The starting design was a 115-residue nanobody modeled against a largely helical surface of holo-[acyl-carrier-protein] synthase from Neisseria meningitidis serogroup C. All structures and effects on binding were computed, and none was tested experimentally.

Target sequence: MIYGIGTDIVSLKRIIRLNKKFGQAFAGRILTPEELLEFPQAGKPVNYLAKRFAAKEAFAKAVGTGIRGAVSFRNIGIGHDALGKPEFFYGPALSKWLEEQGISRVSLSMSDEEDTVLAFVVAEK

Starting nanobody: QLQLVESGGGLVQAGGSMRLSCAASRNIIDYIMGWHRQAPGKQRELVAKIYDDLTGYADSVKGRFTISRDNTKNTVYLQMNSLKVEDTAVYYCAAEFAETDDEYWGQGTQVTVSS

Backbone model:
């Protein structure tokens, strides 16, 4: 049963400007500790940031809270399965919060073109 | 057009505090807002910037100045504490739309710190 859905569209120009203006503070705000360890090896740093920004915003919309409390940029991680498909992983506070809400699974799909990234998230209960 | 109007400037003694306000003519949520200053004979320099809850400060003001925003009032603030004579300048509010190179500037407000 669907708990909620969320979408977000992010311009790469927006991410470029924010990254230019705030530098590592921007990355530190939107990436989990695990993602920060991975980030220096990203071949396309701006795309790495944009995809995670969009996915995390869409996640927050799908669960209905927006970015607040346990639903935070630092608690919502994006990894990939063995086939390279994107999937979420969570910090402990968010994992507990999801269980408390009865959210059993959150699925992620992303698409990108030239200067735009889209994330689509479905939360199931 | 985004219009920006600064207020709150004036004369203050060194060690004192002052709060500047910048009222925007419309919603500022998607803008990088900032305070710049220009002392006589100097280049304009960034003092502080804010986007959402991300902030940045010039090294010369870290720990003394705080930028904040109130999106319900479309207003950005600069709280200036422990003011020094070197902080004497015209302070400008600026807005930059995050997705373009469009910039908007206020007319400025004078801050004078006397010893």
């Amino acid at each position: 049963m669907i708990y909620g859905i969320g979408t977000d569209i992010v311009s790469l120009k927006r991410i470029i400007r924010l990254n230019k203006k705030f530098g590592q503070a921007f990355a530190g705000r939107i990436l989990t500790p695990e993602e920060l360890l991975e980030f220096p090896q990203a071949g396309k740093p701006v795309n790495y940031l944009a995809k995670r920004f969009a996915a995390k915003e869409a996640f927050a919309k799908a669960v209905g809270t927006g970015i607040r409390g346990a639903v935070s940029f630092r608690n919502i991680g994006i990894g990939h399965d063995a086939l390279g498909k994107p999937e979420f992983f969570y910090g402990p506070a968010l994992s507990k919060w999801l269980e408390e809400q009865g959210i059993s699974r959150v699925s992620l799909s992303m698409s990108d073109e030239e200067d735009t990234v889209l994330a689509f998230v479905v939360a199931e209960k | 057009q985004l219009q920006l109007v600064e207020s709150g400037g004036g004369l203050v003694q060194a060690g004192g505090s002052m709060r500047l306000s910048c009222a925007a003519s419309r919603n500022i949520i998607d803008y990088i807002m900032g305070w710049h200053r220009q002392a006589p004979g100097k280049q304009r320099e960034l003092v502080a910037k804010i986007y959402d809850d991300l902030t940045g400060y010039a090294d010369s003001v870290k720990g003394r100045f705080t930028i904040s925003r109130d999106n319900t009032k479309n207003t950005v603030y600069l709280q200036m504490n422990s003011l020094k004579v070197e902080d004497t300048a015209v302070y400008y509010c600026a807005a930059e739309f995050a997705e373009t190179d469009d910039e908007y500037w206020g007319q400025g407000t004078q801050v004078t710190v006397s010893s």

Residues were numbered sequentially along each chain, without an antibody scheme. The binder's I32 (CDR1) and K49, Y51 and L54 (CDR2) gathered around target F22, within a hydrophobic patch that included L18 and F26. Around it, binder D52 and D53 formed salt bridges with target R29, while E96 and D101 (CDR3) paired with target K21 and R17, respectively.

## Mutant 1

G56→N replaced a CDR2 glycine that only grazed target F22. The mutant was expected to bind less avidly than the starting design, which remained the parent sequence. No reliable pose emerged, but a polar amide may have suited the aromatic ring poorly.

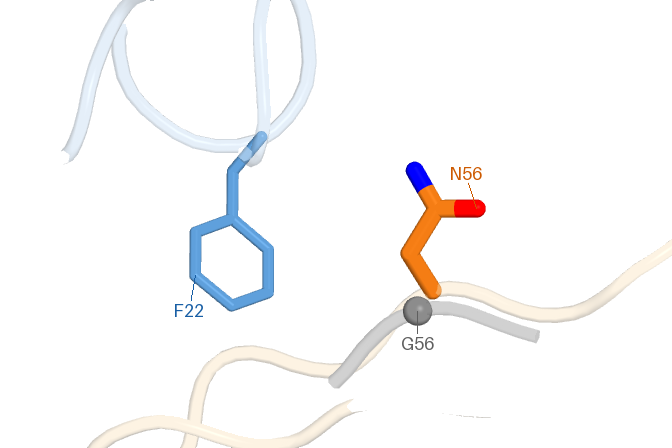
G56→N beside target F22, with the old side chain in gray, the new in orange and the target in blue. In every panel, a dashed line is a polar contact in that particular model; the text counts only contacts that most of the models share.

## Mutant 2

G56→L placed leucine at the same position, at the edge of target F22. It made for a slightly better predicted binder and was carried forward. Leucine rested against F22, suggesting that the ring favored a nonpolar neighbor.

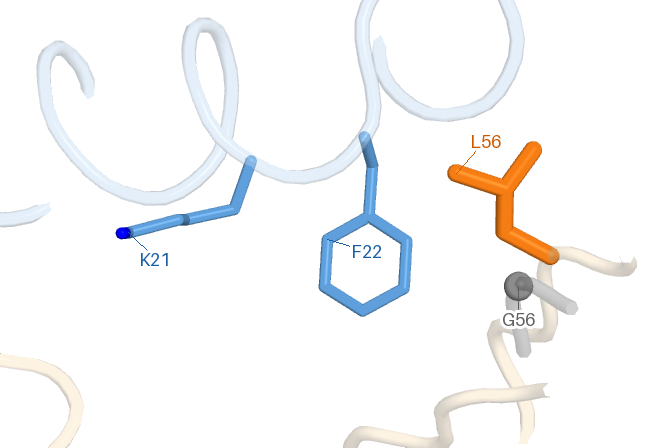
G56→L with target K21 and F22.

## Mutant 3

Y51→F, D53→W, E99→W and T100→Y were combined. Y51 had hydrogen-bonded to target R14, D53 had paired with R29, and E99 and T100 had made backbone hydrogen bonds to R17. The mutant likely lost to the parent sequence on predicted binding and was dropped. Its placement was uncertain, though trading polar groups for aromatic bulk may have been costly.

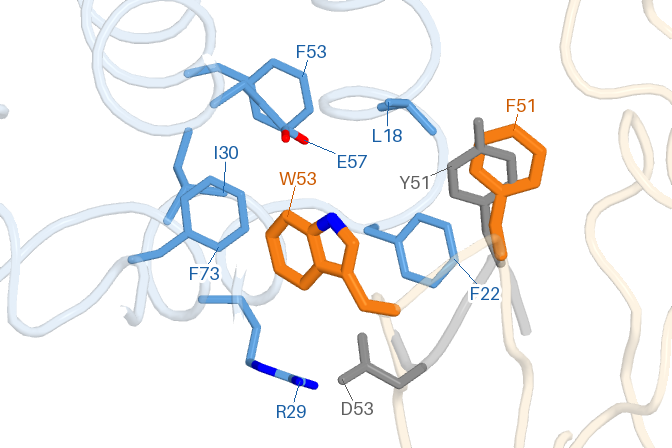
D53→W and Y51→F near target L18, F22, R29 and F73.

## Mutant 4

I32→Q, K49→P, Y51→D and D53→R altered three residues touching target F22 and one paired with R29. Predicted affinity decreased sharply, and the parent sequence was kept. No dependable pose was found. Plausibly, polar groups disrupted the hydrophobic patch, proline distorted the backbone, or arginine repelled R29.

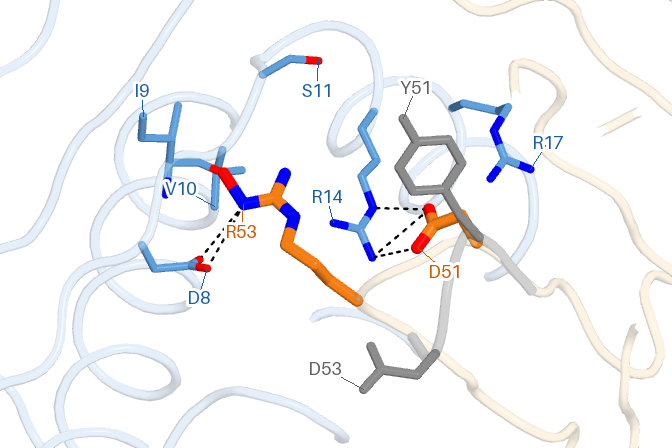
D53→R and Y51→D near target D8, S11, R14 and R17, with the old binder superimposed on the new pose.

## Mutant 5

Y51→W, L54→D, T55→S and E96→Q came next. Y51 and L54 had covered the target's hydrophobic patch, T55 had brushed F22 and A25, and E96 had paired with K21. The set was predicted to be strongly destabilizing for binding and was discarded. Burying aspartate among phenylalanines was one possible cause, but no trustworthy pose showed this.

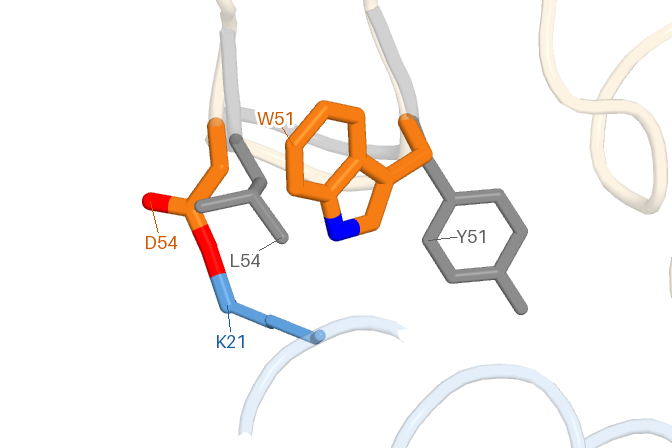
L54→D and Y51→W with target K21, the old binder overlaid on the new pose.

## Mutant 6

D52→E lengthened an acid that by then only skimmed target R29, and L54→I reshaped a residue lying against F22, A25, F26 and R29. For modeled binding, the pair was slightly beneficial, and both entered the parent sequence. I54 left A25 and reached target I30 and F73, while binder E99 gained a salt bridge to R14. These gains perhaps just outweighed the loss of D53's bridge to R29 and E52's approach to the like-charged target E57.

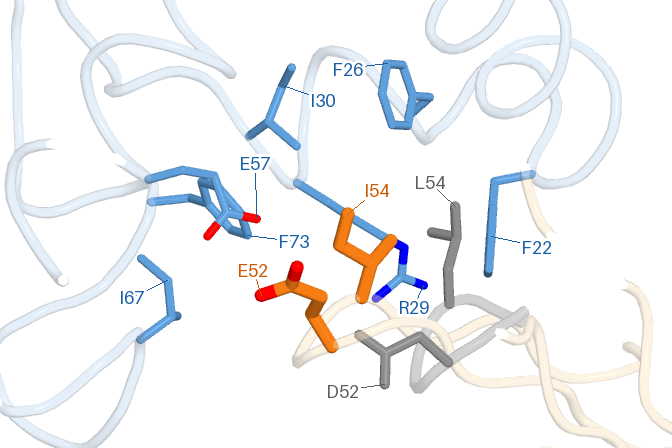
L54→I and D52→E among target F22, F26, I30, E57 and F73.

## Mutant 7

I54→L and L56→G restored two starting residues at positions contacting target F22. The mutant was expected to bind about as avidly as the parent sequence, which was retained. Contacts with target I30 and F73 disappeared, but binder E52 and D53 both paired with R29, possibly in compensation.

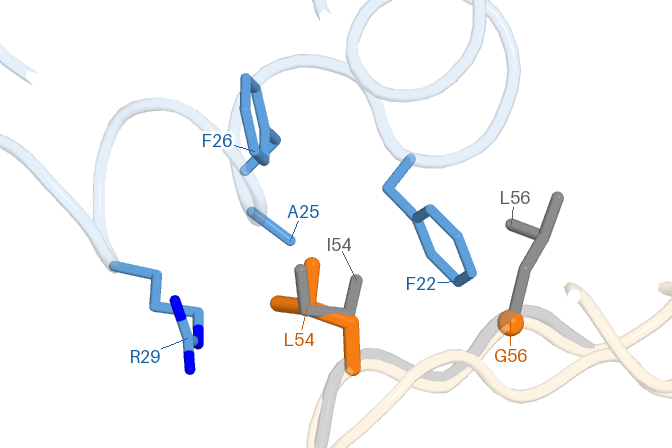
I54→L and L56→G near target F22, A25, F26 and R29, with the old binder laid over the new pose.

## Mutant 8

E99→Y replaced a CDR3 glutamate salt-bridged to target R14. It made for an essentially unchanged binder in the prediction and was not adopted. Tyrosine lay against R14 and hydrogen-bonded to it, apparently substituting for the charge pair.

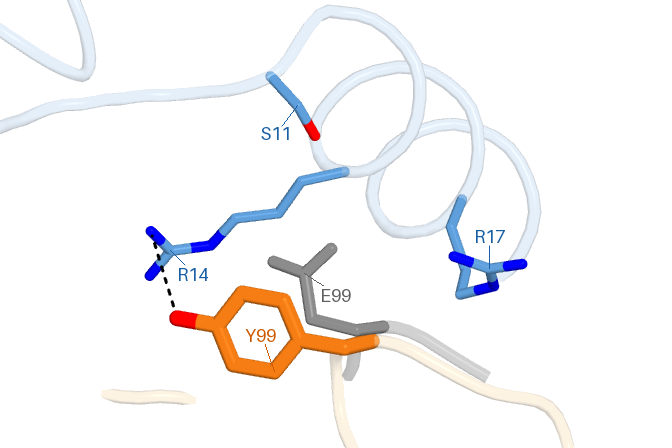
E99→Y with target S11, R14 and R17.

## Mutant 9

T55→W and E99→W replaced a hydrogen-bond partner of target R29 and the acid paired with R14. In the models, this mutant likely lost to the parent sequence on binding, so it was set aside. Each tryptophan leaned on its arginine without the former polar bond, a loss that new salt bridges elsewhere seemingly failed to offset.

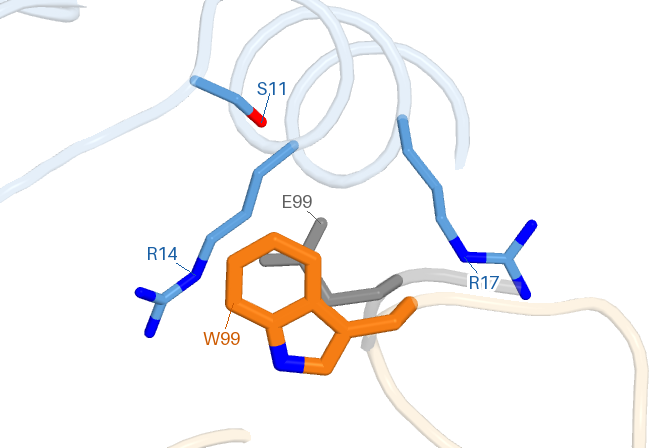
E99→W with target S11, R14 and R17.

## Mutant 10

I32→Y and T100→W enlarged a residue nestled against target L18, K21 and F22 and another with a backbone hydrogen bond to R17. Computed affinity fell steeply, and neither mutation was kept. Crowding was a possible cause, although the binder could not be placed reliably.

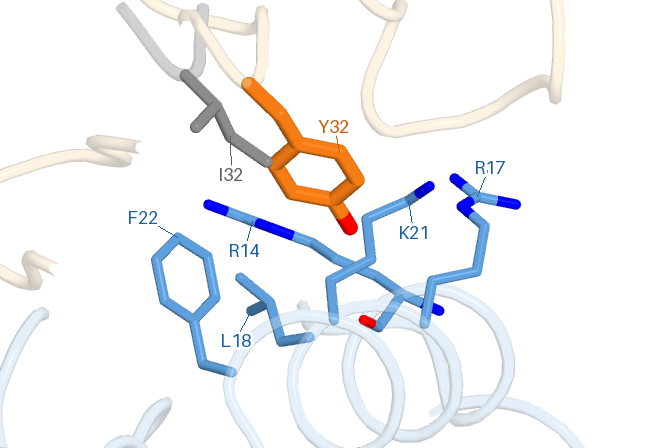
I32→Y near target L18, K21 and F22.

## Mutant 11

I54→Y and D101→T changed the isoleucine amid target F22, F26, I30 and F73 and the acid paired with R17. The pair was computed to be highly destabilizing for binding and was rejected. The pose was unresolved; tyrosine may have been too large, or the salt bridge may have mattered.

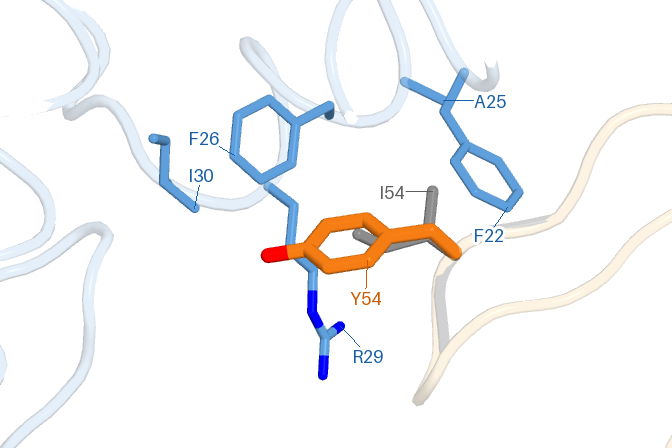
I54→Y near target F22, F26, R29 and I30, with the old binder superimposed on the new pose.

## Mutant 12

I54→L alone changed the branching of the side chain that reached target I30 and F73. As far as predicted binding went, it was neutral, and the parent sequence stood. Leucine gave up those contacts while binder E52 and D53 paired with R29, again suggesting two comparable arrangements.

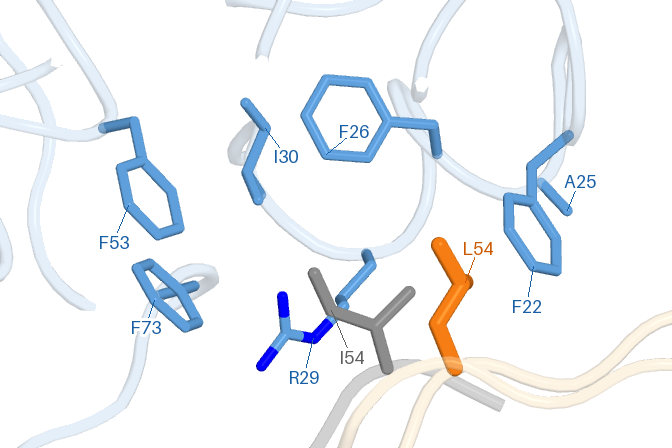
I54→L among target F22, F26, R29, I30 and F73.

## Mutant 13

I54→L was joined by A98→S, E99→W and T100→S. I54 had occupied the hydrophobic patch, E99 had paired with target R14, and A98 and T100 had made backbone hydrogen bonds to R17. The mutant was expected to bind less avidly than the parent sequence and was dropped. It had no convincing pose, but the neutrality of I54→L alone pointed toward the CDR3 mutations.

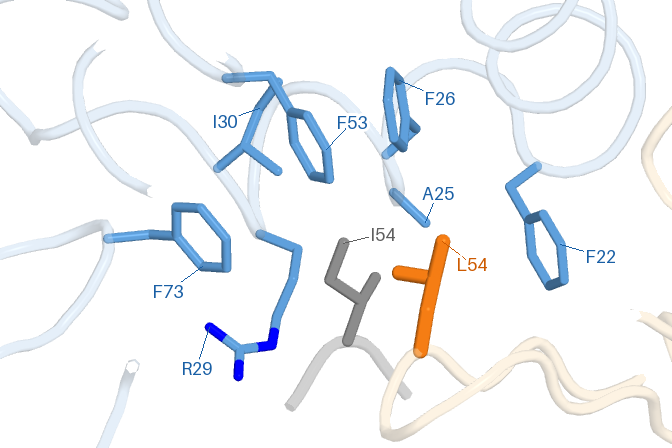
I54→L with target F22, A25, F26 and F53.

## Mutant 14

T55→E, A98→T, E99→Y and T100→S were made together. T55 had hydrogen-bonded to target R29, while the three CDR3 residues had engaged R14 and R17. The combination made for a far better predicted binder and became the parent sequence.

T98 hydrogen-bonded to target R14 and touched L18, a dual role suited to threonine's hydroxyl and methyl groups. Y99 lay against R14, S100 kept the backbone bond to R17, and E55 scarcely reached R29. Binder Y51 also gained contact with target F53. A closer fit around R14 and L18 may have explained the gain, but no single mutation could be credited, and E99→Y alone had been neutral.

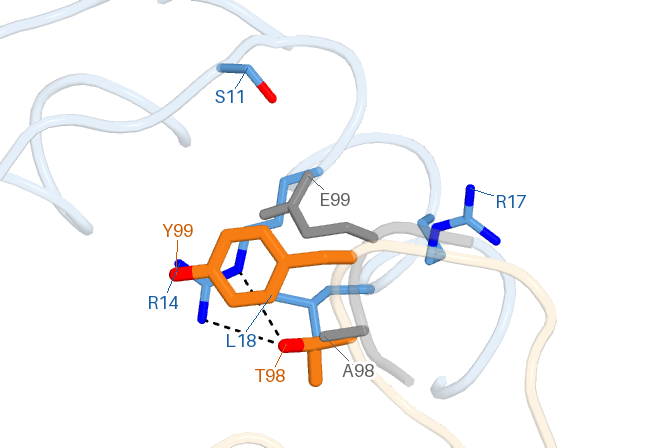
E99→Y and A98→T with target S11, R14, R17 and L18.

## Mutant 15

Y51→F removed the hydroxyl from a residue that hydrogen-bonded to target R14 and contacted L18, F22 and F53. It likely tied with the parent sequence on modeled binding, and tyrosine was retained. Phenylalanine preserved the hydrophobic contacts, suggesting that the ring mattered more than the hydrogen bond.

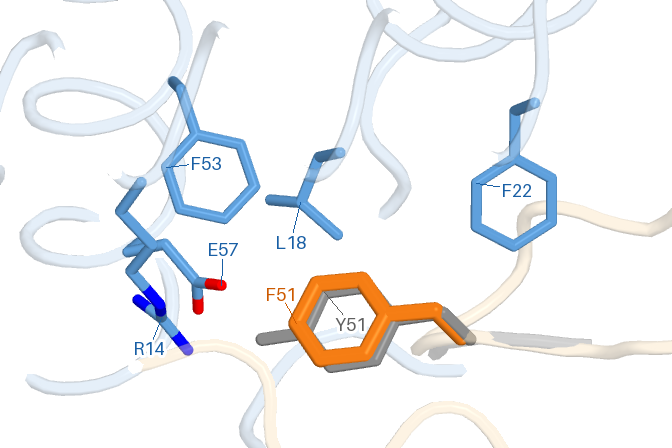
Y51→F among target R14, L18, F22 and F53.

## Mutant 16

K49→Y, D53→V, I54→V and D101→E were combined. K49 had bonded to the backbone of target K21, D53 had touched I67, I54 had sat in the hydrophobic patch, and D101 had paired with R17. Predicted affinity decreased greatly, and the mutant was discarded. V54 fell short of target I30 and F73, E101 hardly met R17, and Y49 lay against K21 and F22. Shallower packing may have contributed, although the four effects were inseparable.

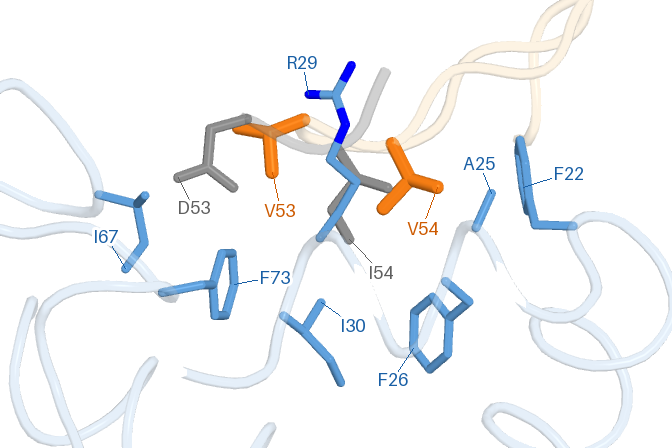
I54→V and D53→V near target F26, R29, I30, I67 and F73.

## The resulting design

Mutant 14 was the best design overall, carrying D52→E, L54→I, T55→E, G56→L, A98→T, E99→Y and T100→S. It was predicted to bind far better than the starting nanobody, with moderate confidence in the modeled interface.

Final sequence: QLQLVESGGGLVQAGGSMRLSCAASRNIIDYIMGWHRQAPGKQRELVAKIYEDIELYADSVKGRFTISRDNTKNTVYLQMNSLKVEDTAVYYCAAEFTYSDDEYWGQGTQVTVSS

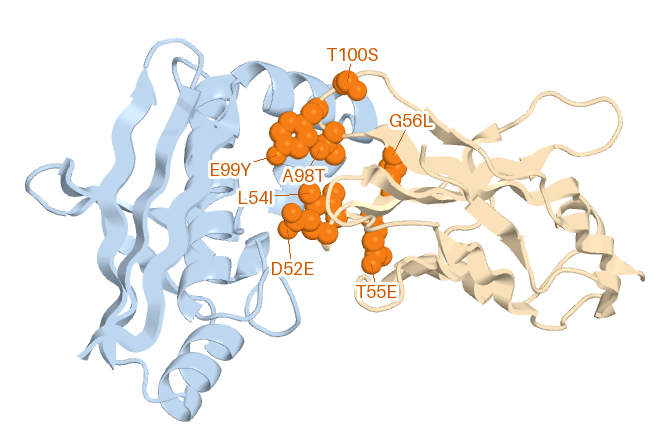
The final complex, with the target in pale blue, the binder in pale orange and side chains differing from the start as orange spheres.

The predictions favored a binder that covered the hydrophobic patch around target F22 with isoleucine at 32, tyrosine or phenylalanine at 51, and isoleucine or leucine at 54. Leucine at 56 added at most a little. Along the target's basic rim, the favored design kept binder K49 and E96 against K21 and D101 against R17. It met target R14 and R17 with a tyrosine at 99 flanked by small hydroxyl-bearing residues, an arrangement supported only in combination with E55.

The predictions disfavored asparagine at 56 and every mutant with tryptophan at 99, an aromatic residue at 100, a replacement for I32, K49, E96 or D101, or aspartate, tyrosine or valine at 54. Except for asparagine at 56, these warnings all came from combined mutations. Together they argued against adding charge or excess bulk to the hydrophobic center and against disturbing the acids paired with target R17 and K21.